The target is a bacterial cupin.

Target sequence: MIGPPLEPFPDDRAGEKGIDASRERLRAAGVEPHAWSNAAGDPYAAHQHVTTKLLICAAGSITFFVGPDEQPVELMAGDGFVLPAGTWHAALVGPEGCTCLEGHR

Starting minibinder sequence: SDAEIYRQLRDLAALVRSHPDVPEGEKRRMLYVIRMSVEAVESDPAYVRRSIAALRRPLAAGPAAANAGRRDRV

Predicted starting complex, target first:
């Protein structure tokens, strides 16, 4: 495996699409969900948080670039992952835009 | 016309590389997505066309494309 793998979202519900399912998955994982949407092709500068971020793409797609090597992680609807505290990340929104839900712990 | 899509991807990459206002990190990430789109031309040309259109928008608008007030959430 090339580089350390990102921690997958901690459930067995990958592929479940939509805001309501995504909100439920985040709450089941112990965080309060917050939804956001972005336009196709939107770029986001690299950033980090002191908290751990749990994230699900509910609709559309987005590519995250994670860590100092900017490892690409493409999320389609129903995909999610855990971004550990302090992990550098940037993003580029997919061609149909995206809606994501996230929570911090 | 896969050939036309390949030409559009090449032209888009050149536009990204030469763009006066896009930060170097964003250029690098856009060029990555363009490279991945080249690999999808034959299997999903409609997706690639949408990707080209999507990337052209922030390049045409410059830094203003990120002014939706949601930049720090990602």
């Amino acid at each position: 495996m090339i580089g350390p793998p990102l921690e997958p979202f901690p459930d067995d519900r990958a592929g479940e699409k939509g805001i309501d399912a995504s909100r439920e998955r985040l709450r089941a994982a112990g965080v309060e969900p917050h939804a956001w949407s972005n336009a196709a092709g939107d770029p986001y500068a690299a950033h980090q948080h002191v908290t751990t971020k749990l994230l699900i793409c509910a609709a559309g797609s987005i590519t995250f670039f994670v860590g100092p090597d900017e490892q690409p992680v493409e999320l389609m609807a129903g995909d999610g992952f855990v971004l550990p505290a302090g992990t550098w990340h940037a993003a580029l929104v997919g061609p149909e835009g995206c809606t994501c839900l996230e929570g911090h712990r | 016309s896969d050939a036309e899509i390949y030409r559009q991807l090449r032209d888009l990459a050149a536009l990204v590389r030469s763009h006066p206002d896009v930060p170097e990190g964003e250029k690098r990430r856009m060029l990555y997505v363009i490279r991945m789109s080249v690999e999808a031309v034959e299997s999903d040309p409609a997706y690639v066309r949408r990707s080209i259109a999507a990337l052209r928008r922030p390049l045409a608008a410059g830094p203003a494309a990120a002014n939706a007030g949601r930049r720090d959430r990602v």

All structures and binding changes described here are predictions from a computational model, not experimental observations.

What does R to N at binder position 73 do to binding?

Result: Nothing notable; predicted binding holds steady. Both loop residues lie against target W36 and make a backbone hydrogen bond to target K53. Asparagine adds a hydrogen bond to target H34 without evident benefit, so the starting design remains the current lead.

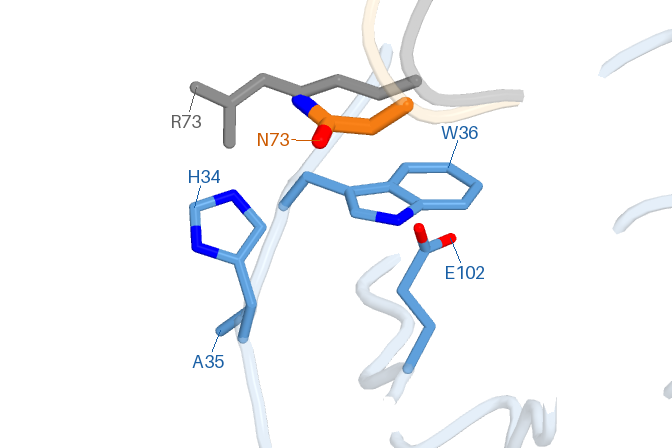
R to N at position 73 near target H34 and W36, with the old side chain gray, the new one orange and target residues blue. Here and below, any dashes link polar atoms that lie close in one sampled model; the discussion ignores those that don't recur across predictions.

Is the variant with Y to E at position 32 and V to A at position 74 a weaker or stronger partner?

Result: Far weaker, the model predicts. In the current lead, Y32 rests against target F65 and P72, and V74 against target W36, Y44 and F64. The variant cannot be placed reliably. Both mutations remove nonpolar surface, but their effects cannot be separated.

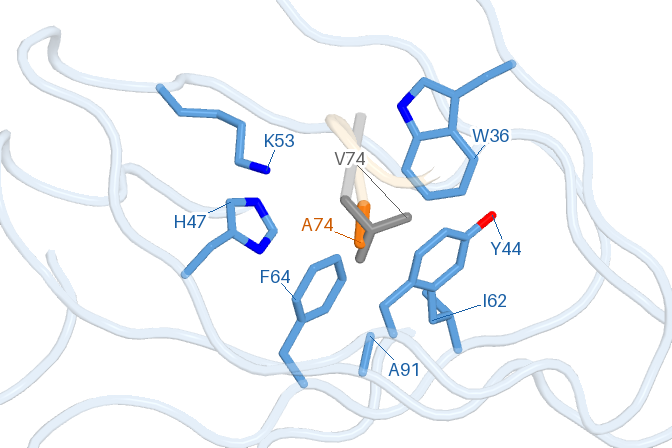
V to A at position 74, with target W36, Y44 and F64.

Is R to A at position 29 harmful or helpful to the complex?

Result: Harmful, as modelled. Alanine on the binder's second helix still touches target F65, but loses arginine's contact with target A90 and salt bridge to target E70. Reach and charge probably both matter.

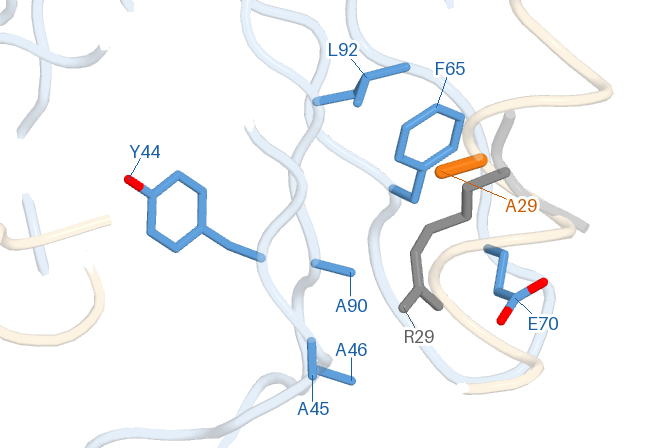
R to A at position 29, with target F65, E70 and A90.

Does V to I at position 74 make a better binder than the current lead?

Result: No, it is predicted to be poorer. Isoleucine keeps target W36 and Y44 but trades F64 for H47, and its backbone hydrogen bonds rearrange. Although binder P58 gains contact with target P43, the larger side chain may fit this aromatic pocket less well.

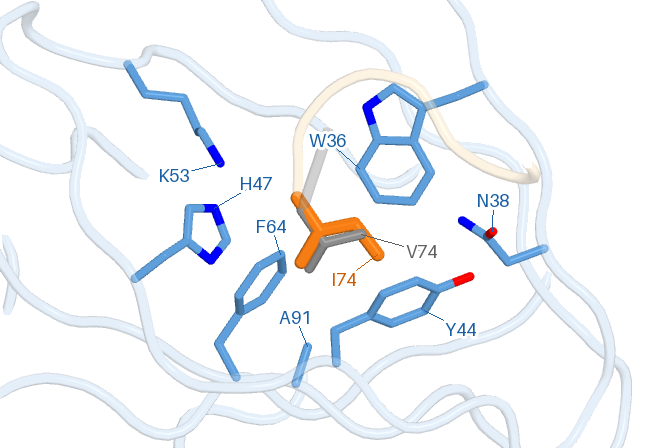
V to I at position 74, with target W36, Y44, H47 and F64.

Does R to D at position 57 weaken or strengthen binding?

Result: It greatly weakens predicted binding. From the binder's third helix, R57 forms a salt bridge with target D42 and a hydrogen bond to the backbone of target A40. No dependable complex emerges with aspartate, which would plausibly repel D42.

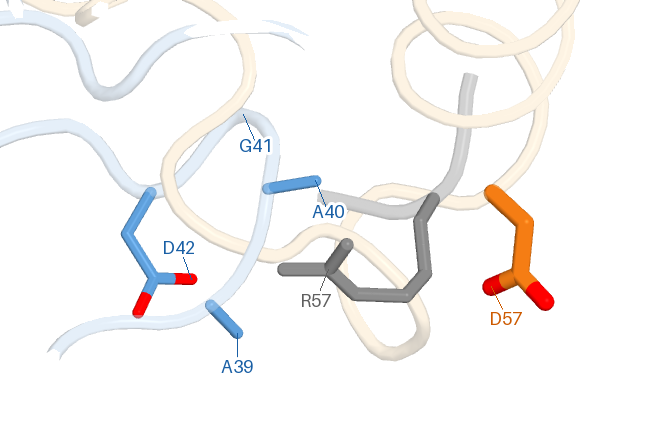
R to D at position 57, overlaid on the earlier pose, with target A40 and D42.

Does combining R to H at position 29 with R to K at position 73 sacrifice binding strength?

Result: Yes, the computed loss is large, and the variant's placement is uncertain. Histidine, shorter and mostly neutral, is unlikely to keep the salt bridge to target E70. However, the lysine mutation beside target W36 could also contribute.

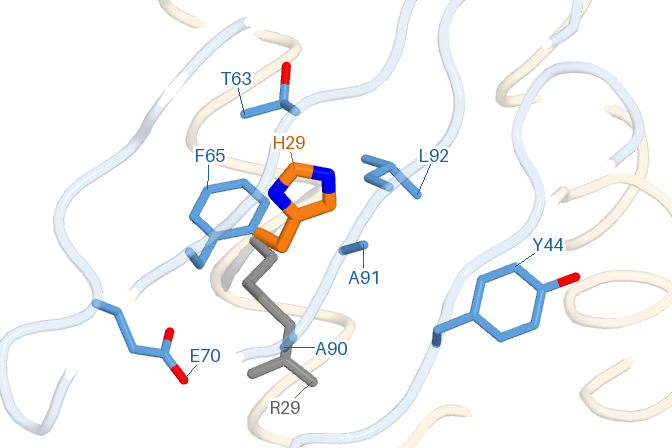
R to H at position 29, overlaid on the earlier pose, with target F65, E70 and A90.

What do Y to D at position 32 and V to T at position 74 do to binding?

Result: They sharply weaken it in the model, leaving no trustworthy bound arrangement. Aspartate removes the ring beside target F65 and P72, while threonine puts a hydroxyl where valine meets target W36, Y44 and F64. Either may be too polar for its surroundings.

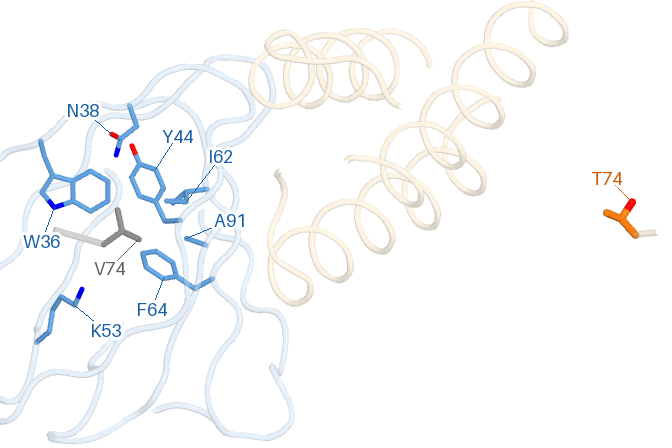
V to T at position 74, overlaid on the earlier pose, with target W36, Y44 and F64.

Is the variant with R to A at position 71 a weaker or stronger partner?

Result: Apparently neither, by prediction. Binder loop residue R71 only grazes target Y44, and alanine makes no lasting contact, so there seems little to lose. The current lead is unchanged.

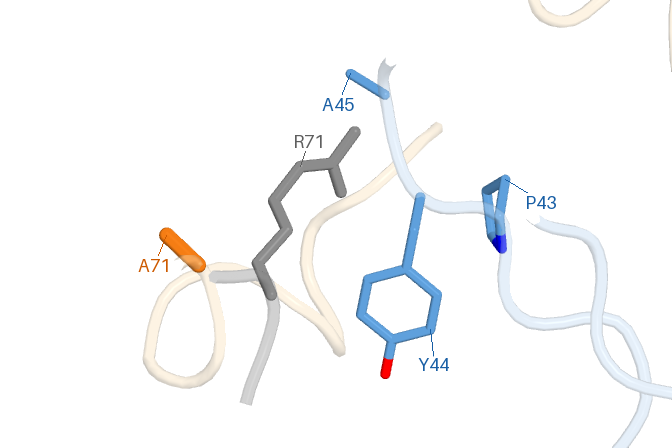
R to A at position 71, with target P43, Y44 and A45.

Are E to L at position 26 and R to N at position 73 harmful or helpful together?

Result: Helpful, the model predicts, and both enter the current lead. On the second helix, leucine keeps the contact with target P43 and reaches target L92, which binder V33 and L55 cease to touch. N73 stays against target W36 but lacks the backbone hydrogen bond to target K53. Since the asparagine mutation alone is neutral, the gain probably comes from leucine suiting this nonpolar patch.

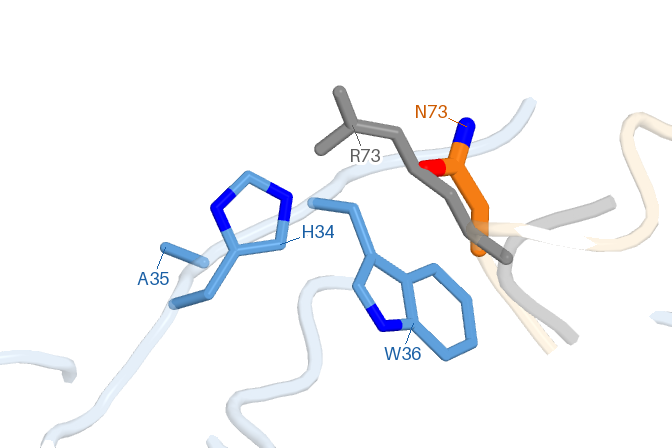
R to N at position 73, with target H34, A35 and W36.

Does R to E at position 50 improve on the current lead?

Result: No, it is expected to bind far more poorly. R50, on the third helix, forms a salt bridge with target E96. The variant has no reliable placement, plausibly because reversing the charge turns attraction into repulsion.

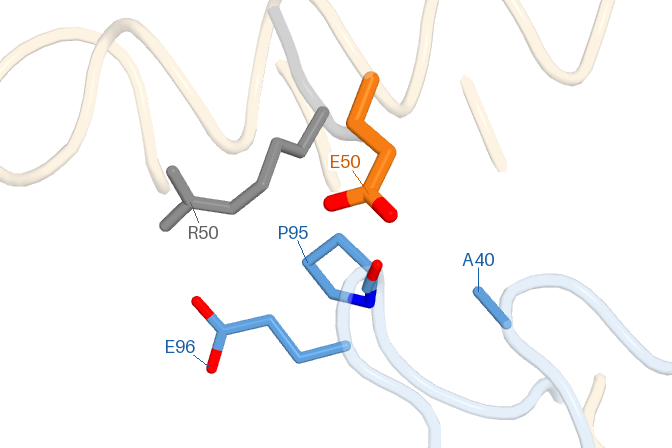
R to E at position 50, overlaid on the earlier pose, with target P95 and E96.

Does N to Q at position 73 weaken or strengthen binding?

Result: Neither; modelled binding is steady. Glutamine still leans on target W36 and adds a backbone hydrogen bond to it. This position seems to accept several polar side chains, and the current lead keeps N73.

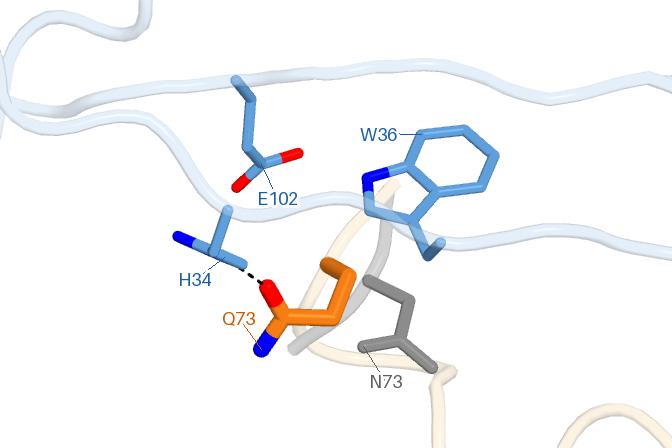
N to Q at position 73, with target H34, W36 and E102.

Does Y to F at position 32 sacrifice binding strength?

Result: Yes, predicted strength falls. Phenylalanine preserves the ring contacts with target F65 and P72, but in the current lead Y32 also hydrogen-bonds to target E74. Losing the hydroxyl, and that bond with it, is the likely cost.

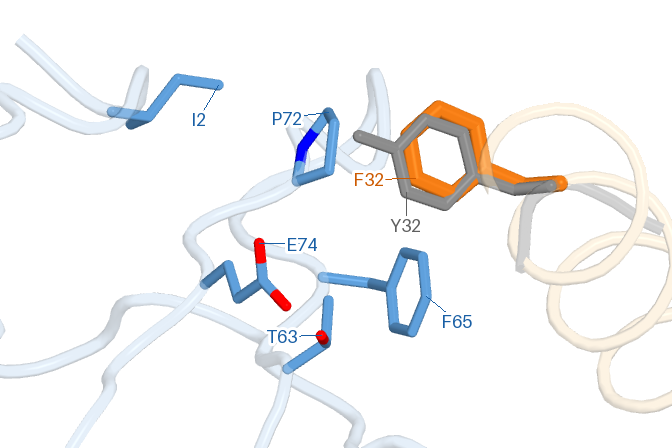
Y to F at position 32, with target F65, P72 and E74.

What do R to K at position 29 and R to H at position 57 do to binding?

Result: They greatly weaken computed binding, and no convincing complex emerges. The binder's arginines pair with target E70 and D42, respectively. Lysine keeps the charge with less reach, while histidine largely gives up both, but neither mutation can be blamed alone.

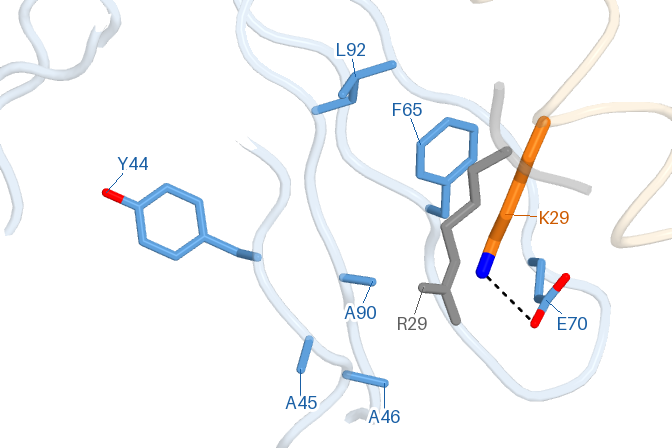
R to K at position 29, with target F65, E70 and A90.

Is the variant with Y to R at position 32 a weaker or stronger partner?

Result: Much weaker, it appears from the model. Arginine still lies along target F65 and P72, but hydrogen-bonds to the backbone of target E70 instead of to E74. A flexible, charged chain seems a poor substitute for a flat ring bearing a hydroxyl.

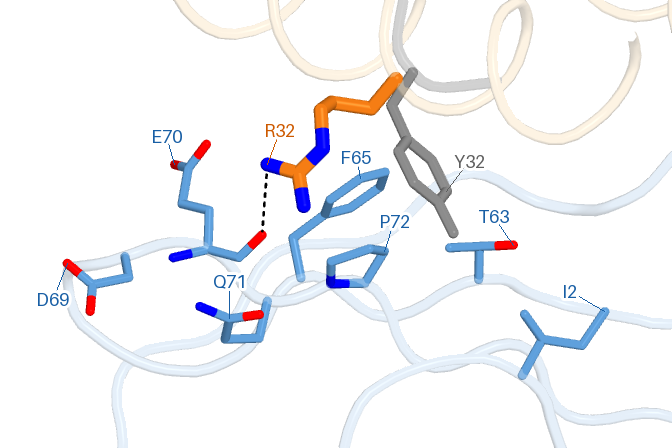
Y to R at position 32, with target F65, E70 and P72.

Are L to M at position 26 and R to Y at position 50 harmful or helpful together?

Result: Very harmful, by prediction. Methionine retains leucine's contacts with target P43 and L92, whereas tyrosine touches target P95 and gives up the salt bridge to target E96. The lost charge pair is the likelier cause, though neither mutation is tested alone.

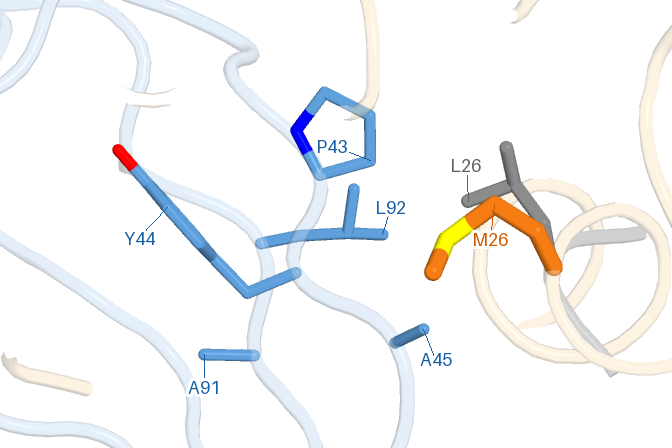
L to M at position 26, with target P43 and L92.

Does M to R at position 36 make a better binder than the current lead?

Result: Yes, it is predicted to bind better and becomes the current lead. Methionine on the second helix only brushes target E74. Arginine forms a salt bridge with it, apparently turning a marginal contact into a useful one.

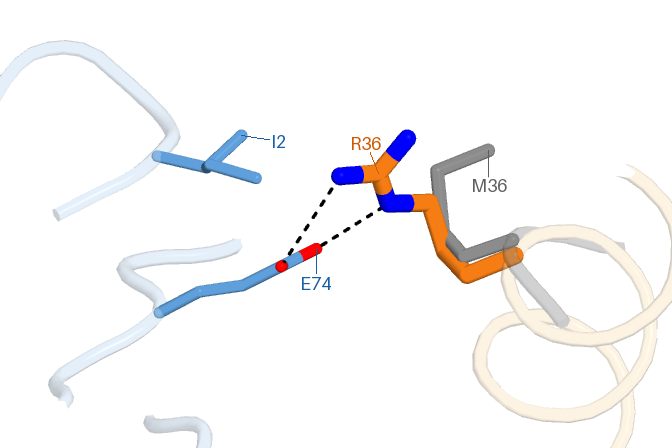
M to R at position 36, with target I2 and E74.

Do Y to R at position 47 and V to A at position 74 weaken or strengthen binding?

Result: They strengthen modelled binding, and both are carried forward. On the third helix, R47 keeps the contact with target P95, hydrogen-bonds to target S61 and takes over the salt bridge to target E96 from binder R50. Binder A54 loses touch with target P95. Binder A74 no longer reaches target F64, but retains target W36 and Y44 and its backbone hydrogen bonds. The new polar contacts may explain the gain, though neither mutation is isolated.

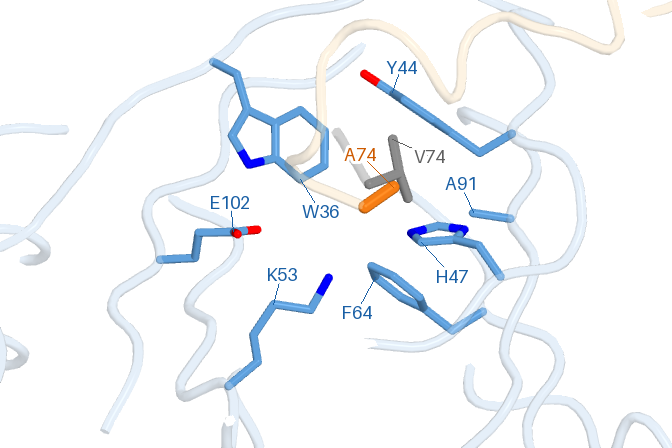
V to A at position 74, with target W36, Y44, K53 and F64.

Does R to E at position 36 sacrifice binding strength?

Result: Yes, a great deal of predicted strength is lost. The salt bridge to target E74 disappears, glutamate finds no stable partner, and the binder shifts. Binder Y32 also loses its hold on E74, suggesting that repulsion at one position can disturb its neighbor along the helix.

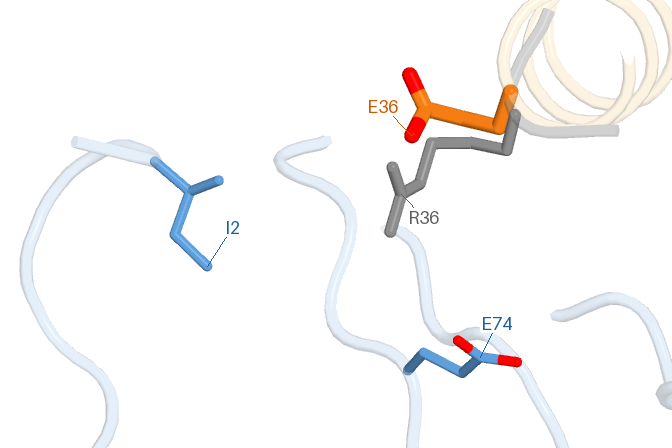
R to E at position 36, with target I2 and E74.

What do R to Y at position 29 and R to Q at position 71 do to binding?

Result: They weaken predicted binding severely. Tyrosine gains hydrogen bonds to target T63 and E74, but the salt bridges from binder positions 28 and 29 to target E70 vanish. Binder L26 moves from target P43 to F65, which binder Y32 no longer touches. Q71 merely skims target H49, so the rearrangement around position 29 is the more plausible, though unproven, cause.

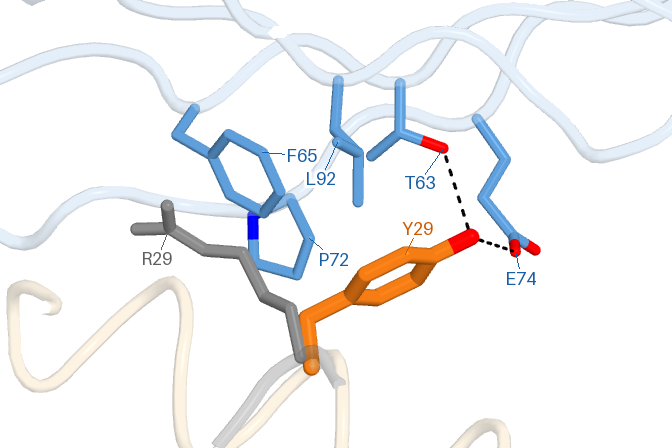
R to Y at position 29, with the old binder overlaid on the new pose, beside target T63, F65 and E74.

The best design overall carries E to L at position 26, M to R at position 36, Y to R at position 47, R to N at position 73 and V to A at position 74. It is predicted to bind far better than the starting design, and its interface is modelled with confidence.

Final sequence: SDAEIYRQLRDLAALVRSHPDVPEGLKRRMLYVIRRSVEAVESDPARVRRSIAALRRPLAAGPAAANAGRRDNA

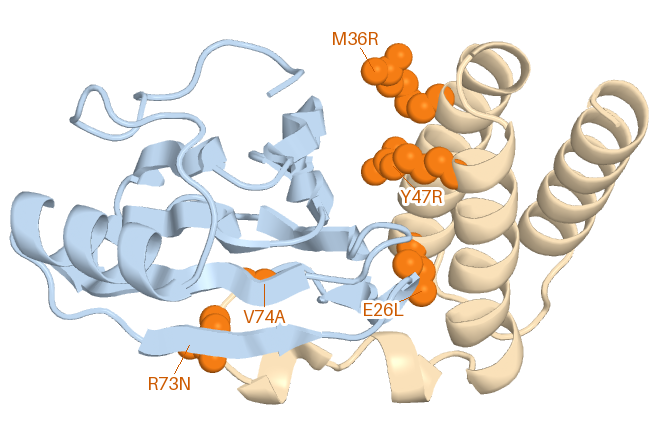
The whole final complex, with the target pale blue, the binder pale orange and side chains that differ from the start as orange spheres.

Against this target, the predictions favor arginines facing its acidic residues: binder R28 and R29 at target E70, R36 at target E74, R57 at target D42, and R47 at target E96, a role R50 fills in earlier designs. Alongside these, they favor leucine at binder position 26 against target P43 and L92, and tyrosine at position 32, with its ring on target F65 and P72 and its hydroxyl toward target E74.

At the binder's tail, they favor a small nonpolar residue at position 74, alanine or valine, tucked against target W36 and Y44 with its backbone bonded to target H47, K53 and H89. Position 73 tolerates arginine, asparagine or glutamine, and position 71 appears to contribute little.

The predictions argue against acidic residues at binder positions 36, 50 and 57, against replacing R29 or Y32, and against enlarging position 74 to isoleucine. New contacts that come at the expense of the established salt bridges are also best avoided.